Target, the VHS domain-containing protein from Cucujiformia (the sequence may be one domain of it): MGLFGTSNDVVIADEVERATNENNVDDAWDQIIAVCDKAGKAAEEAKSYLRAIVKRLYNADPHIAIQAVTLLDACVKNSGRLFHVEVASREFENDFLKLQSKAHATVSKKLREALKRWAENEFKSDQQLNLIPSLYTKLKNSGVDFSSEMVS
Starting binder, a 66-residue minibinder: SKEEIKEDLIRRAEEALEKGIYSEVFSDMSKFLKKYAGIDAYKKAVDLGGNFRAMIKELKRLIEKV

Backbone model:
């Protein structure tokens, strides 16, 4: 667990960094699909991939962070329930909320758009995953704008 | 040969669709499609990239026409 997990986390971080690299001109679908395939395999891997993706969401470069939103959304859509369980967590909820104030406006908007779709689709039918629909409802009720045409 | 590669990719795409694991076949399907059908066909398929199952099905469909 400890030393071996540390080695695997380095490999996972590298994979996520290639999928969200500042030098990528277009979406890096080869790298994105490879991450999604692995992120859905086991709970430990899903957790480690999500942490690595969240780290990239915090990056000050919006080009990196936007690609991280694309990667996260792709994993939600394609990696399956083991990944969904990790997203529907207090840890991710806390990171999502921090990113709303810390991230570039475009990044936070894309995250809000993704949260709405997740709450309405991938997460809506499963009581165990209710943290995501609940987060969406709480933010909407508090006045957060989820429209795709925000005037700022 | 082109036909042998095509048949292999179609079989591998069907296996990927059954298993839900797409990464290795996607790269080879993309290379083949770009080479024999062009970049525009590839771009149409990856426009579905938010749904990998749909994207692999579309890549397979386009390759079948080559």

The binder sat against a helical patch of the target. One part of that patch was greasy, built from the target's Trp29, Ile33, Ala34 and Cys36; around it lay the acidic Asp30 and Asp37, and the polar Asn78. From the binder, Phe26 on helix 2 and Phe52 on helix 4 supplied most of the hydrophobic contact, helped by Val46 on helix 3 and Met55 on helix 4. Ile21, Tyr22 and Ser23, where a loop runs into helix 2, gathered around Asp37. Both the structures and the changes in binding described here were computed by a structure prediction model, which judged each variant's interface; nothing was measured. Each trial was compared with the parent, the best design so far, and its mutations were carried forward only if it ranked better.

Trial 1 put tyrosine in place of Ser23, at the start of helix 2. The mutation was computed to be unfavorable. In the parent, Ser23 touched the target's Ile33 and Ala34 and hydrogen-bonded to Asp37 through both its backbone and its side chain. The model could not place Tyr23 reliably, so its contacts say little; crowding by the much larger ring is a plausible reason.

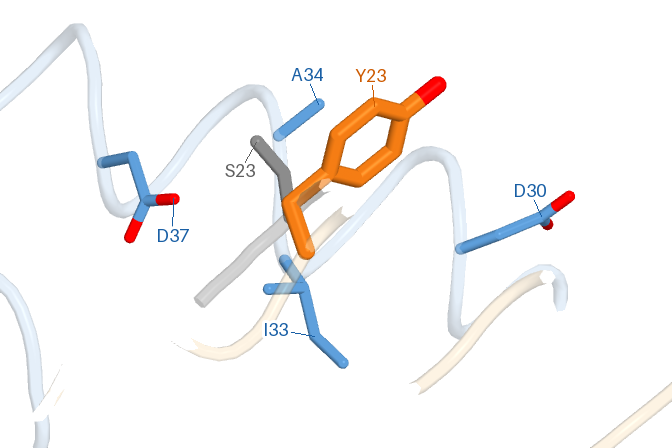
Tyrosine (orange) in place of the binder's Ser23 (gray), with the target's Asp30, Ile33, Ala34 and Asp37 in blue. Each close-up shows one of several predicted models, with close polar atoms joined by dashes; the text follows the consensus of the predictions, so the two can differ.

Trial 2 combined leucine in place of Phe26 with tryptophan in place of Phe52. The pair ranked worse than the parent. Leu26 kept its contact with the target's Ile33 but lost Trp29 and Asp30, perhaps because it is smaller than phenylalanine. Trp52 held all of Phe52's contacts, including the backbone hydrogen bond to Asn78. Elsewhere, Tyr42 of the binder reached Trp29 and Gly49 gained a backbone hydrogen bond to Lys77, while Met55 let go of Ile33. The two mutations were not separated.

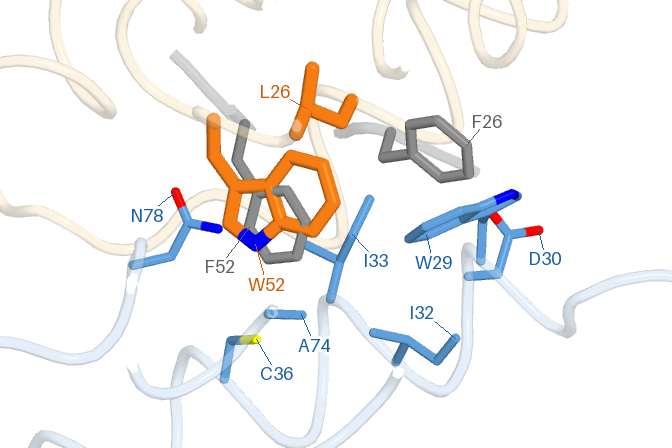
Tryptophan in place of Phe52 and leucine in place of Phe26, near the target's Trp29, Ile33, Cys36 and Asn78.

Trial 3 placed lysine at Asn51, arginine at Phe52 and methionine at Arg53, where a loop enters helix 4. Together they were predicted to destabilize the complex. Arg52 formed a salt bridge with the target's Asp37 and an added hydrogen bond to the backbone of Asn78, but gave up Trp29 and Cys36. A charged side chain probably suits that greasy pocket poorly. Lys51 only grazed Lys77 and Asn78, and residue 53 had no lasting target contact before or after. The blame cannot be divided among the three.

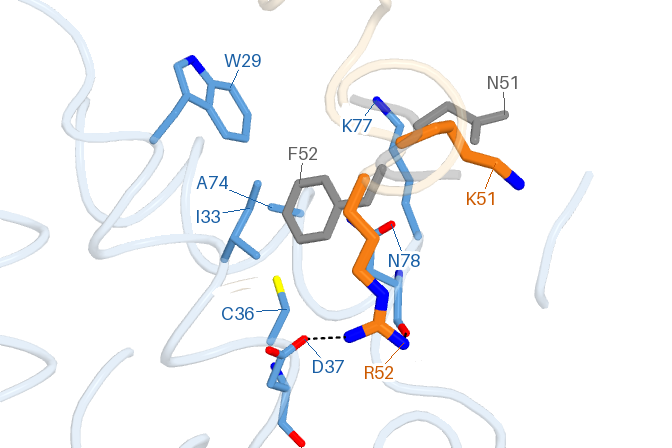
Arginine in place of Phe52 and lysine in place of Asn51, with the target's Trp29, Asp37, Lys77 and Asn78 among the residues drawn.

Trial 4 brought histidine in place of Phe26, alanine in place of Val46 and tyrosine in place of Phe52. The outcome was roughly neutral, and the parent stayed as it was. His26 kept only Ile33, Ala46 lost Val46's contact with Trp29, and Tyr52 also lost Trp29 while holding Ile33, Cys36 and Asn78. In exchange, the binder's Tyr42 moved onto Trp29 and Gly49 gained a backbone hydrogen bond to Lys77. These gains may have offset the losses.

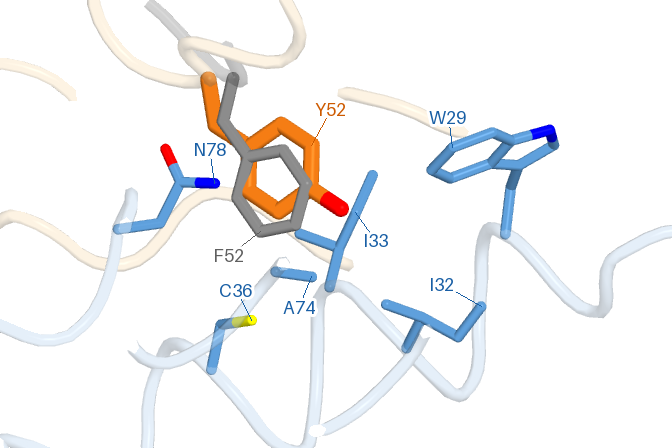
Tyrosine in place of Phe52, beside the target's Trp29, Ile33, Cys36 and Asn78.

Trial 5 joined threonine in place of Ser23, tryptophan in place of Phe26 and threonine in place of Asn51. As a set, they ranked worse. Thr23 preserved both hydrogen bonds to Asp37 but lost touch with Ile33. Trp26 exchanged Phe26's broad contact for Ile33 and a hydrogen bond to Asp30, and Thr51 made only glancing contact with Lys77 and Asn78. Tyr42 again reached Trp29. The larger ring at position 26 may have fitted poorly, but the set does not isolate it.

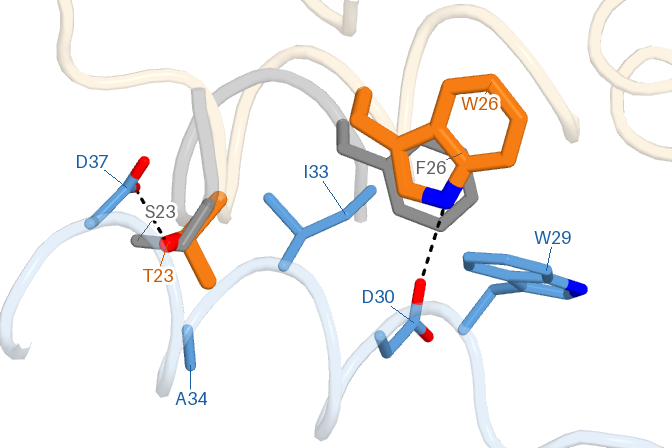
Threonine in place of Ser23 and tryptophan in place of Phe26, with the target's Trp29, Asp30, Ile33, Ala34 and Asp37.

Trial 6 tested tyrosine in place of Phe26 on its own. It was computed to be unfavorable, even though Tyr26 touched the same three target residues as Phe26: Trp29, Asp30 and Ile33. The contacts therefore do not explain the result. One possibility is that the added polar hydroxyl was costly in a largely greasy setting.

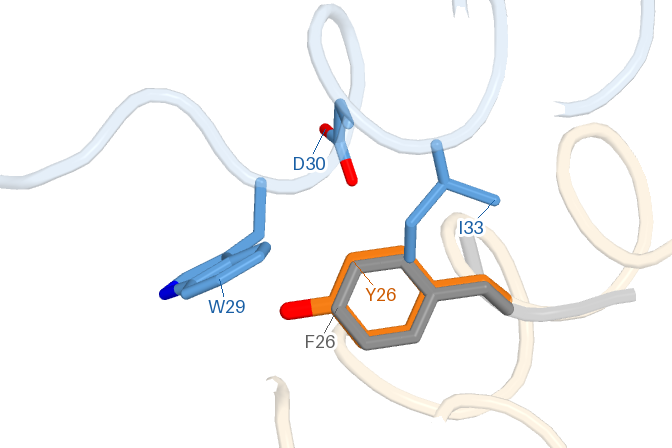
Tyrosine in place of Phe26, facing the target's Trp29, Asp30 and Ile33.

Trial 7 tested leucine in place of Phe52, also alone. It came out about level with the parent, which was kept. Leu52 still covered Ile33 and Cys36 and retained the contact and backbone hydrogen bond to Asn78, but not the contact with Trp29; Met55 also lost Ile33. Meanwhile Tyr42 settled against Trp29 and Asp30, with a hydrogen bond to Asp30. Leucine is still hydrophobic, which may be why the swap was tolerated.

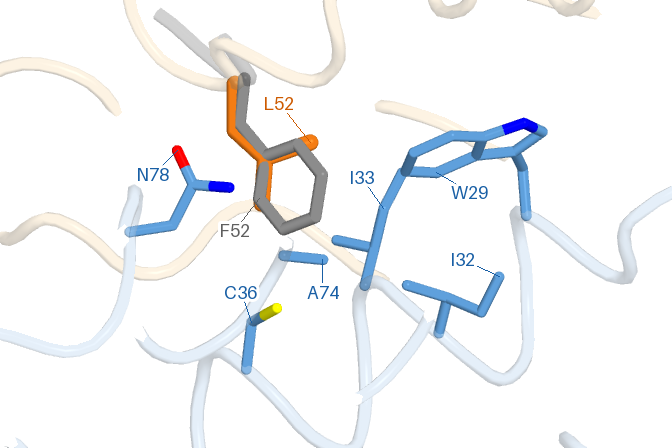
Leucine in place of Phe52, near the target's Trp29, Ile33, Cys36 and Asn78.

Trial 8 returned to Ser23, this time with phenylalanine. The variant ranked worse. Phe23 stayed against Ile33 and Ala34 and kept the backbone hydrogen bond to Asp37, but the side-chain hydrogen bond was gone. Phenylalanine has no hydroxyl with which to replace it, a likely part of the cost.

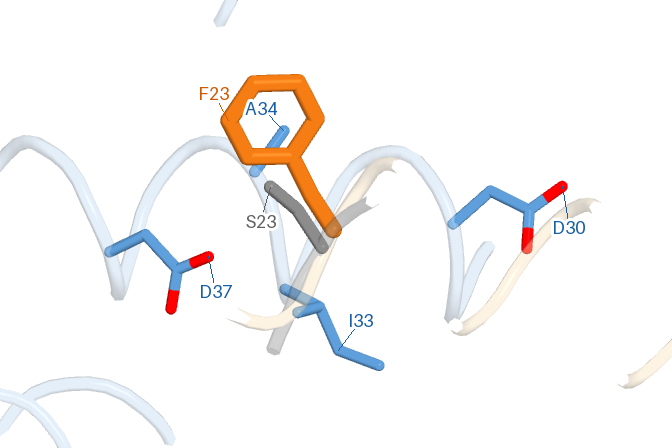
Phenylalanine in place of Ser23, with the target's Asp30, Ile33, Ala34 and Asp37.

Trial 9 introduced leucine in place of Ile21, alanine in place of Val46 and glutamate in place of Arg53. The trio was predicted to stabilize the complex, and all three mutations passed into the new parent. Leu21 lay against Asp37 just as Ile21 had. Ala46 made less contact with Trp29 than Val46, and Glu53 only brushed Asn78. The clearer change was next door on helix 3: Tyr42 gained Trp29 and a hydrogen bond to Asp30, and Ala45 also met Trp29. The smaller Ala46 may have let the helix sit closer, though the trio was never split.

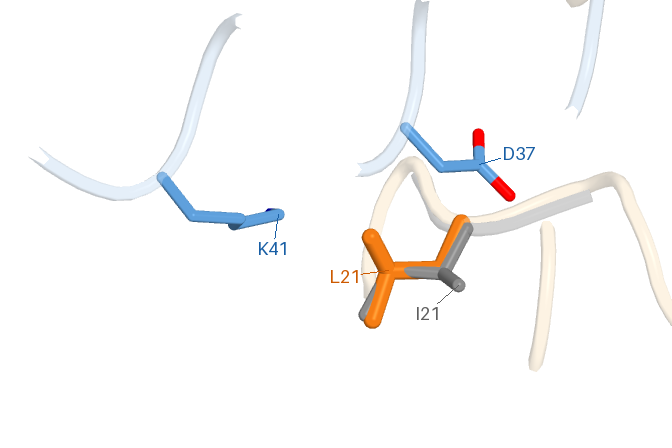
Leucine in place of Ile21, with the target's Asp37 and Lys41.

Trial 10 put aspartate in place of Gly50, in the loop before helix 4. It ranked worse than the new parent. Gly50 had offered a backbone hydrogen bond to Asn78, and Asp50 kept it while adding contact with Trp29 and a salt bridge to Lys77. But it also brought its negative charge close to the target's Asp73, and that repulsion may have outweighed the gains.

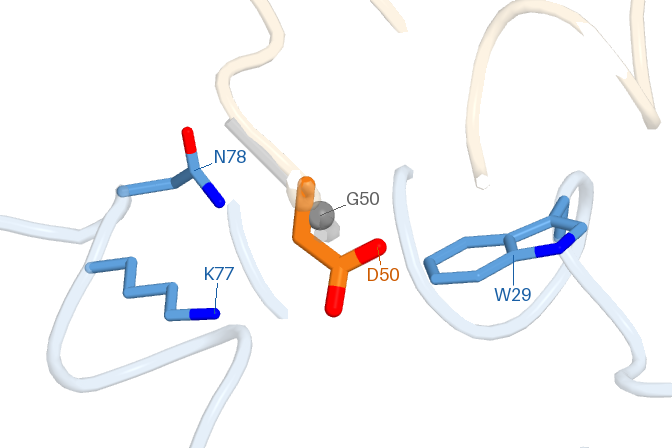
Aspartate in place of Gly50, near the target's Trp29, Lys77 and Asn78.

Trial 11 tried serine at the same glycine. The change was close to neutral, so Gly50 remained. Ser50 kept the backbone hydrogen bond to Asn78 and added contact with Trp29 and Ala74, while Tyr42 lost its hold on Trp29. Serine is small and uncharged, which fits its being tolerated better than aspartate.

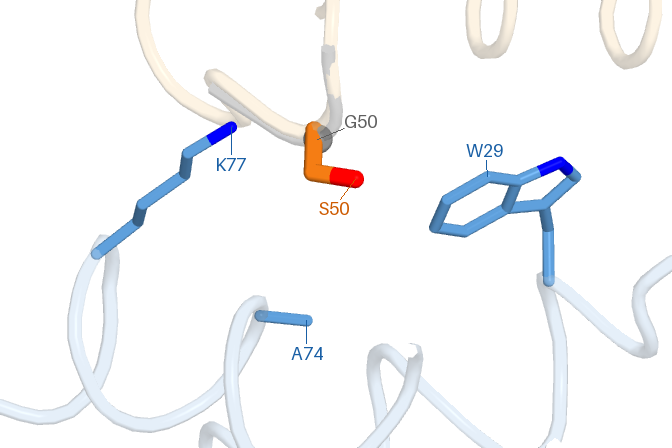
Serine in place of Gly50, with the target's Trp29, Ala74 and Lys77.

Trial 12 paired isoleucine in place of Phe26 with arginine in place of Phe52. The pair was computed to be strongly unfavorable. In the parent, Phe26 covered Asp30 and Ile33, and Phe52 covered Trp29, Ile33, Cys36 and Asn78. Neither replacement could be placed with any certainty, so their contacts cannot be read. Losing the aromatic ring at 52 to a charged group is a reasonable suspect, but the pair leaves it unproven.

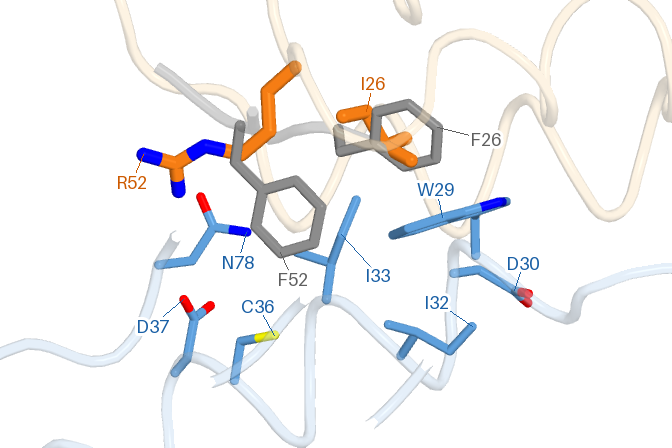
Arginine in place of Phe52 and isoleucine in place of Phe26, with the target's Trp29, Ile33, Cys36, Asp37 and Asn78 among those drawn.

Trial 13 set aspartate in place of Asn51 and glutamine in place of Glu53. Together they ranked better, and both joined the parent. The contacts hardly changed: Asp51 grazed Asn78 as Asn51 had, and Gln53 gave up Glu53's slight touch on the same residue. An acidic side chain near the target's basic Lys77 may have helped, but direct contacts do not account for the gain.

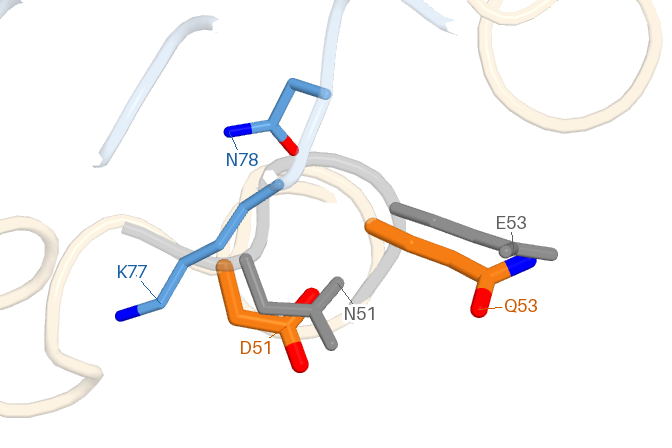
Aspartate in place of Asn51 and glutamine in place of Glu53, near the target's Lys77 and Asn78.

Trial 14 put glutamate back in place of Gln53, leaving Asp51 where it was. This was predicted to destabilize the complex by a wide margin. Neither side chain held a steady target contact, but Tyr42 lost Trp29 and Asp30, while Ser23 regained its side-chain hydrogen bond to Asp37. A second negative charge so near Asp51 may be the trouble, since glutamate had been part of a better-ranked design when residue 51 was neutral.

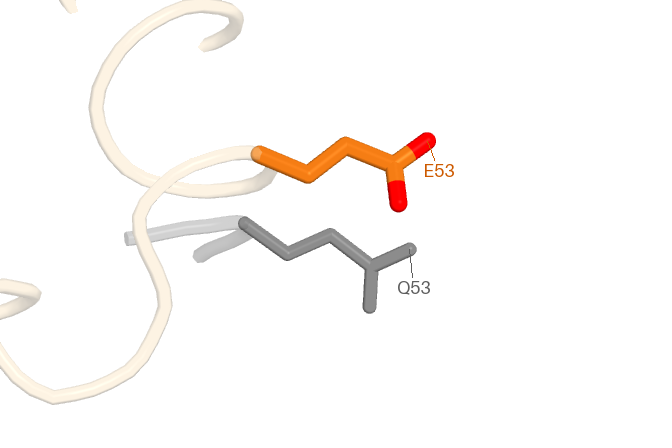
Glutamate in place of Gln53, with no target residue close enough to be drawn.

Trial 15 combined alanine in place of Ser23, isoleucine in place of Gly49 and valine in place of Phe52. The set ranked far worse. Ala23 kept Ser23's contacts in this parent: Ile33, Ala34 and the backbone hydrogen bond to Asp37. Ile49 lost Gly49's backbone hydrogen bond to Lys77. Val52 lost Trp29, Cys36 and the backbone hydrogen bond to Asn78, perhaps because it is too small to fill the space. The shares of each remain unknown.

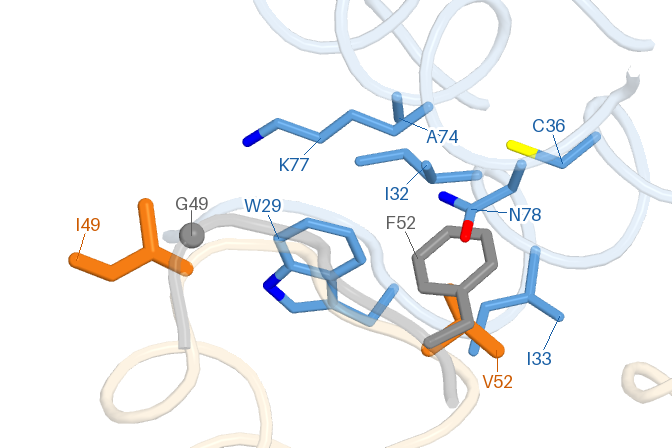
Valine in place of Phe52 and isoleucine in place of Gly49, with the target's Trp29, Ile33, Cys36, Lys77 and Asn78 among those drawn.

Trial 16 tested alanine in place of Phe26 by itself. It was computed to be favorable, and Ala26 entered the parent. Phe26 had covered Trp29, Asp30 and Ile33; Ala26 only grazed Ile33. Yet Tyr42 added contact with Ile33, and Ala46 came to rest on Trp29, although Tyr42's hydrogen bond to Asp30 was lost. The smaller side chain may have made room for helix 3.

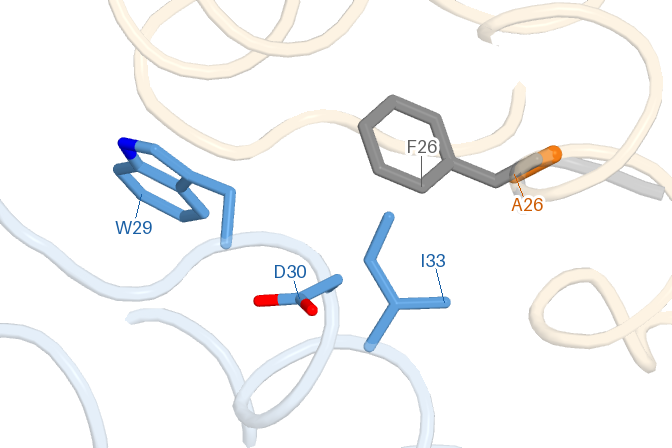
Alanine in place of Phe26, with the target's Trp29, Asp30 and Ile33.

Trial 17 put alanine in place of Asp51. It ranked far worse. Asp51 had only light contact with Lys77 and Asn78, and the model found no dependable placement for the variant. Loss of the negative charge near Lys77 is a possible cause.

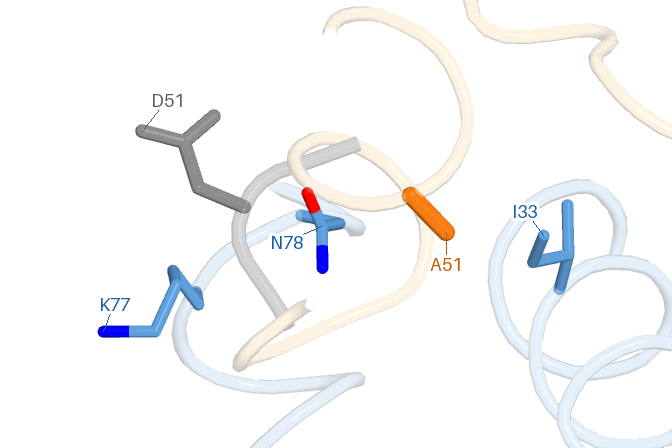
Alanine in place of Asp51, laid onto the earlier design's pose, with the target's Ile33, Lys77 and Asn78.

Trial 18 put glutamate at the same position, in place of Asp51. This too was computed to be highly unfavorable, again without a trustworthy placement. Glutamate keeps the charge but is longer, so size may matter here as well as charge.

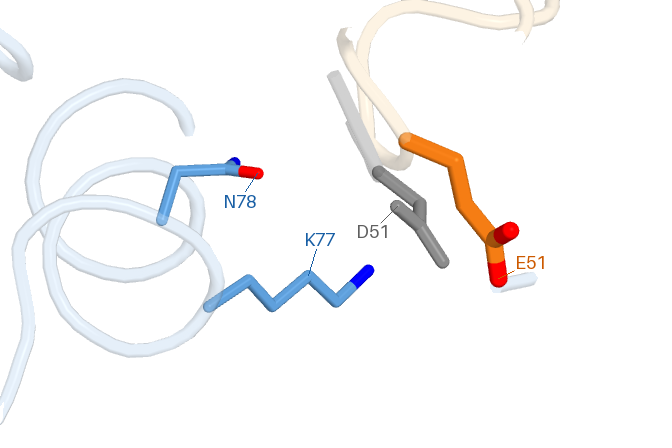
Glutamate in place of Asp51, near the target's Lys77 and Asn78.

The best design was therefore the parent from trial 16, carrying Leu21, Ala26, Ala46, Asp51 and Gln53. It ranked far better than the start, and its interface was predicted with confidence.

Final binder: SKEEIKEDLIRRAEEALEKGLYSEVASDMSKFLKKYAGIDAYKKAADLGGDFQAMIKELKRLIEKV

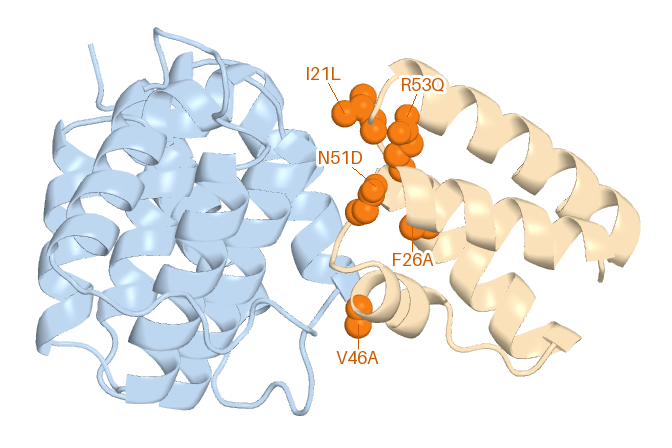
The whole final complex, with the target in pale blue, the binder in pale orange and the side chains that differ from the start as orange spheres.

What did this target want from a binder? The predictions favor a hydrophobic side chain at position 52 to cover Trp29, Ile33 and Cys36. Phenylalanine stayed throughout; leucine ranked level with it, as did tyrosine within a set, while arginine and valine appeared only in sets that ranked worse. On helix 3, Tyr42 reached Trp29, Asp30 and Ile33 in the final design, beside the small Ala45 and Ala46. Tyr42 was never mutated, so its importance is inferred from its contacts. Position 26 favored alanine over phenylalanine, and bulk there is best avoided.

Around Asp37, the predictions favor a small residue at 23, since tyrosine and phenylalanine each ranked worse alone, along with the backbone hydrogen bonds from Tyr22 and Ser23. Leucine at 21 is a reasonable choice, though it was tested only in company. In the loop near Lys77 and Asn78, position 50 favored glycine or serine over aspartate. Position 51 favored aspartate, with both alanine and glutamate far worse in the late design, and position 53 favored neutral glutamine over glutamate beside it. Those last two preferences were strong despite scant contact, so they are best treated as predictions still lacking a full explanation.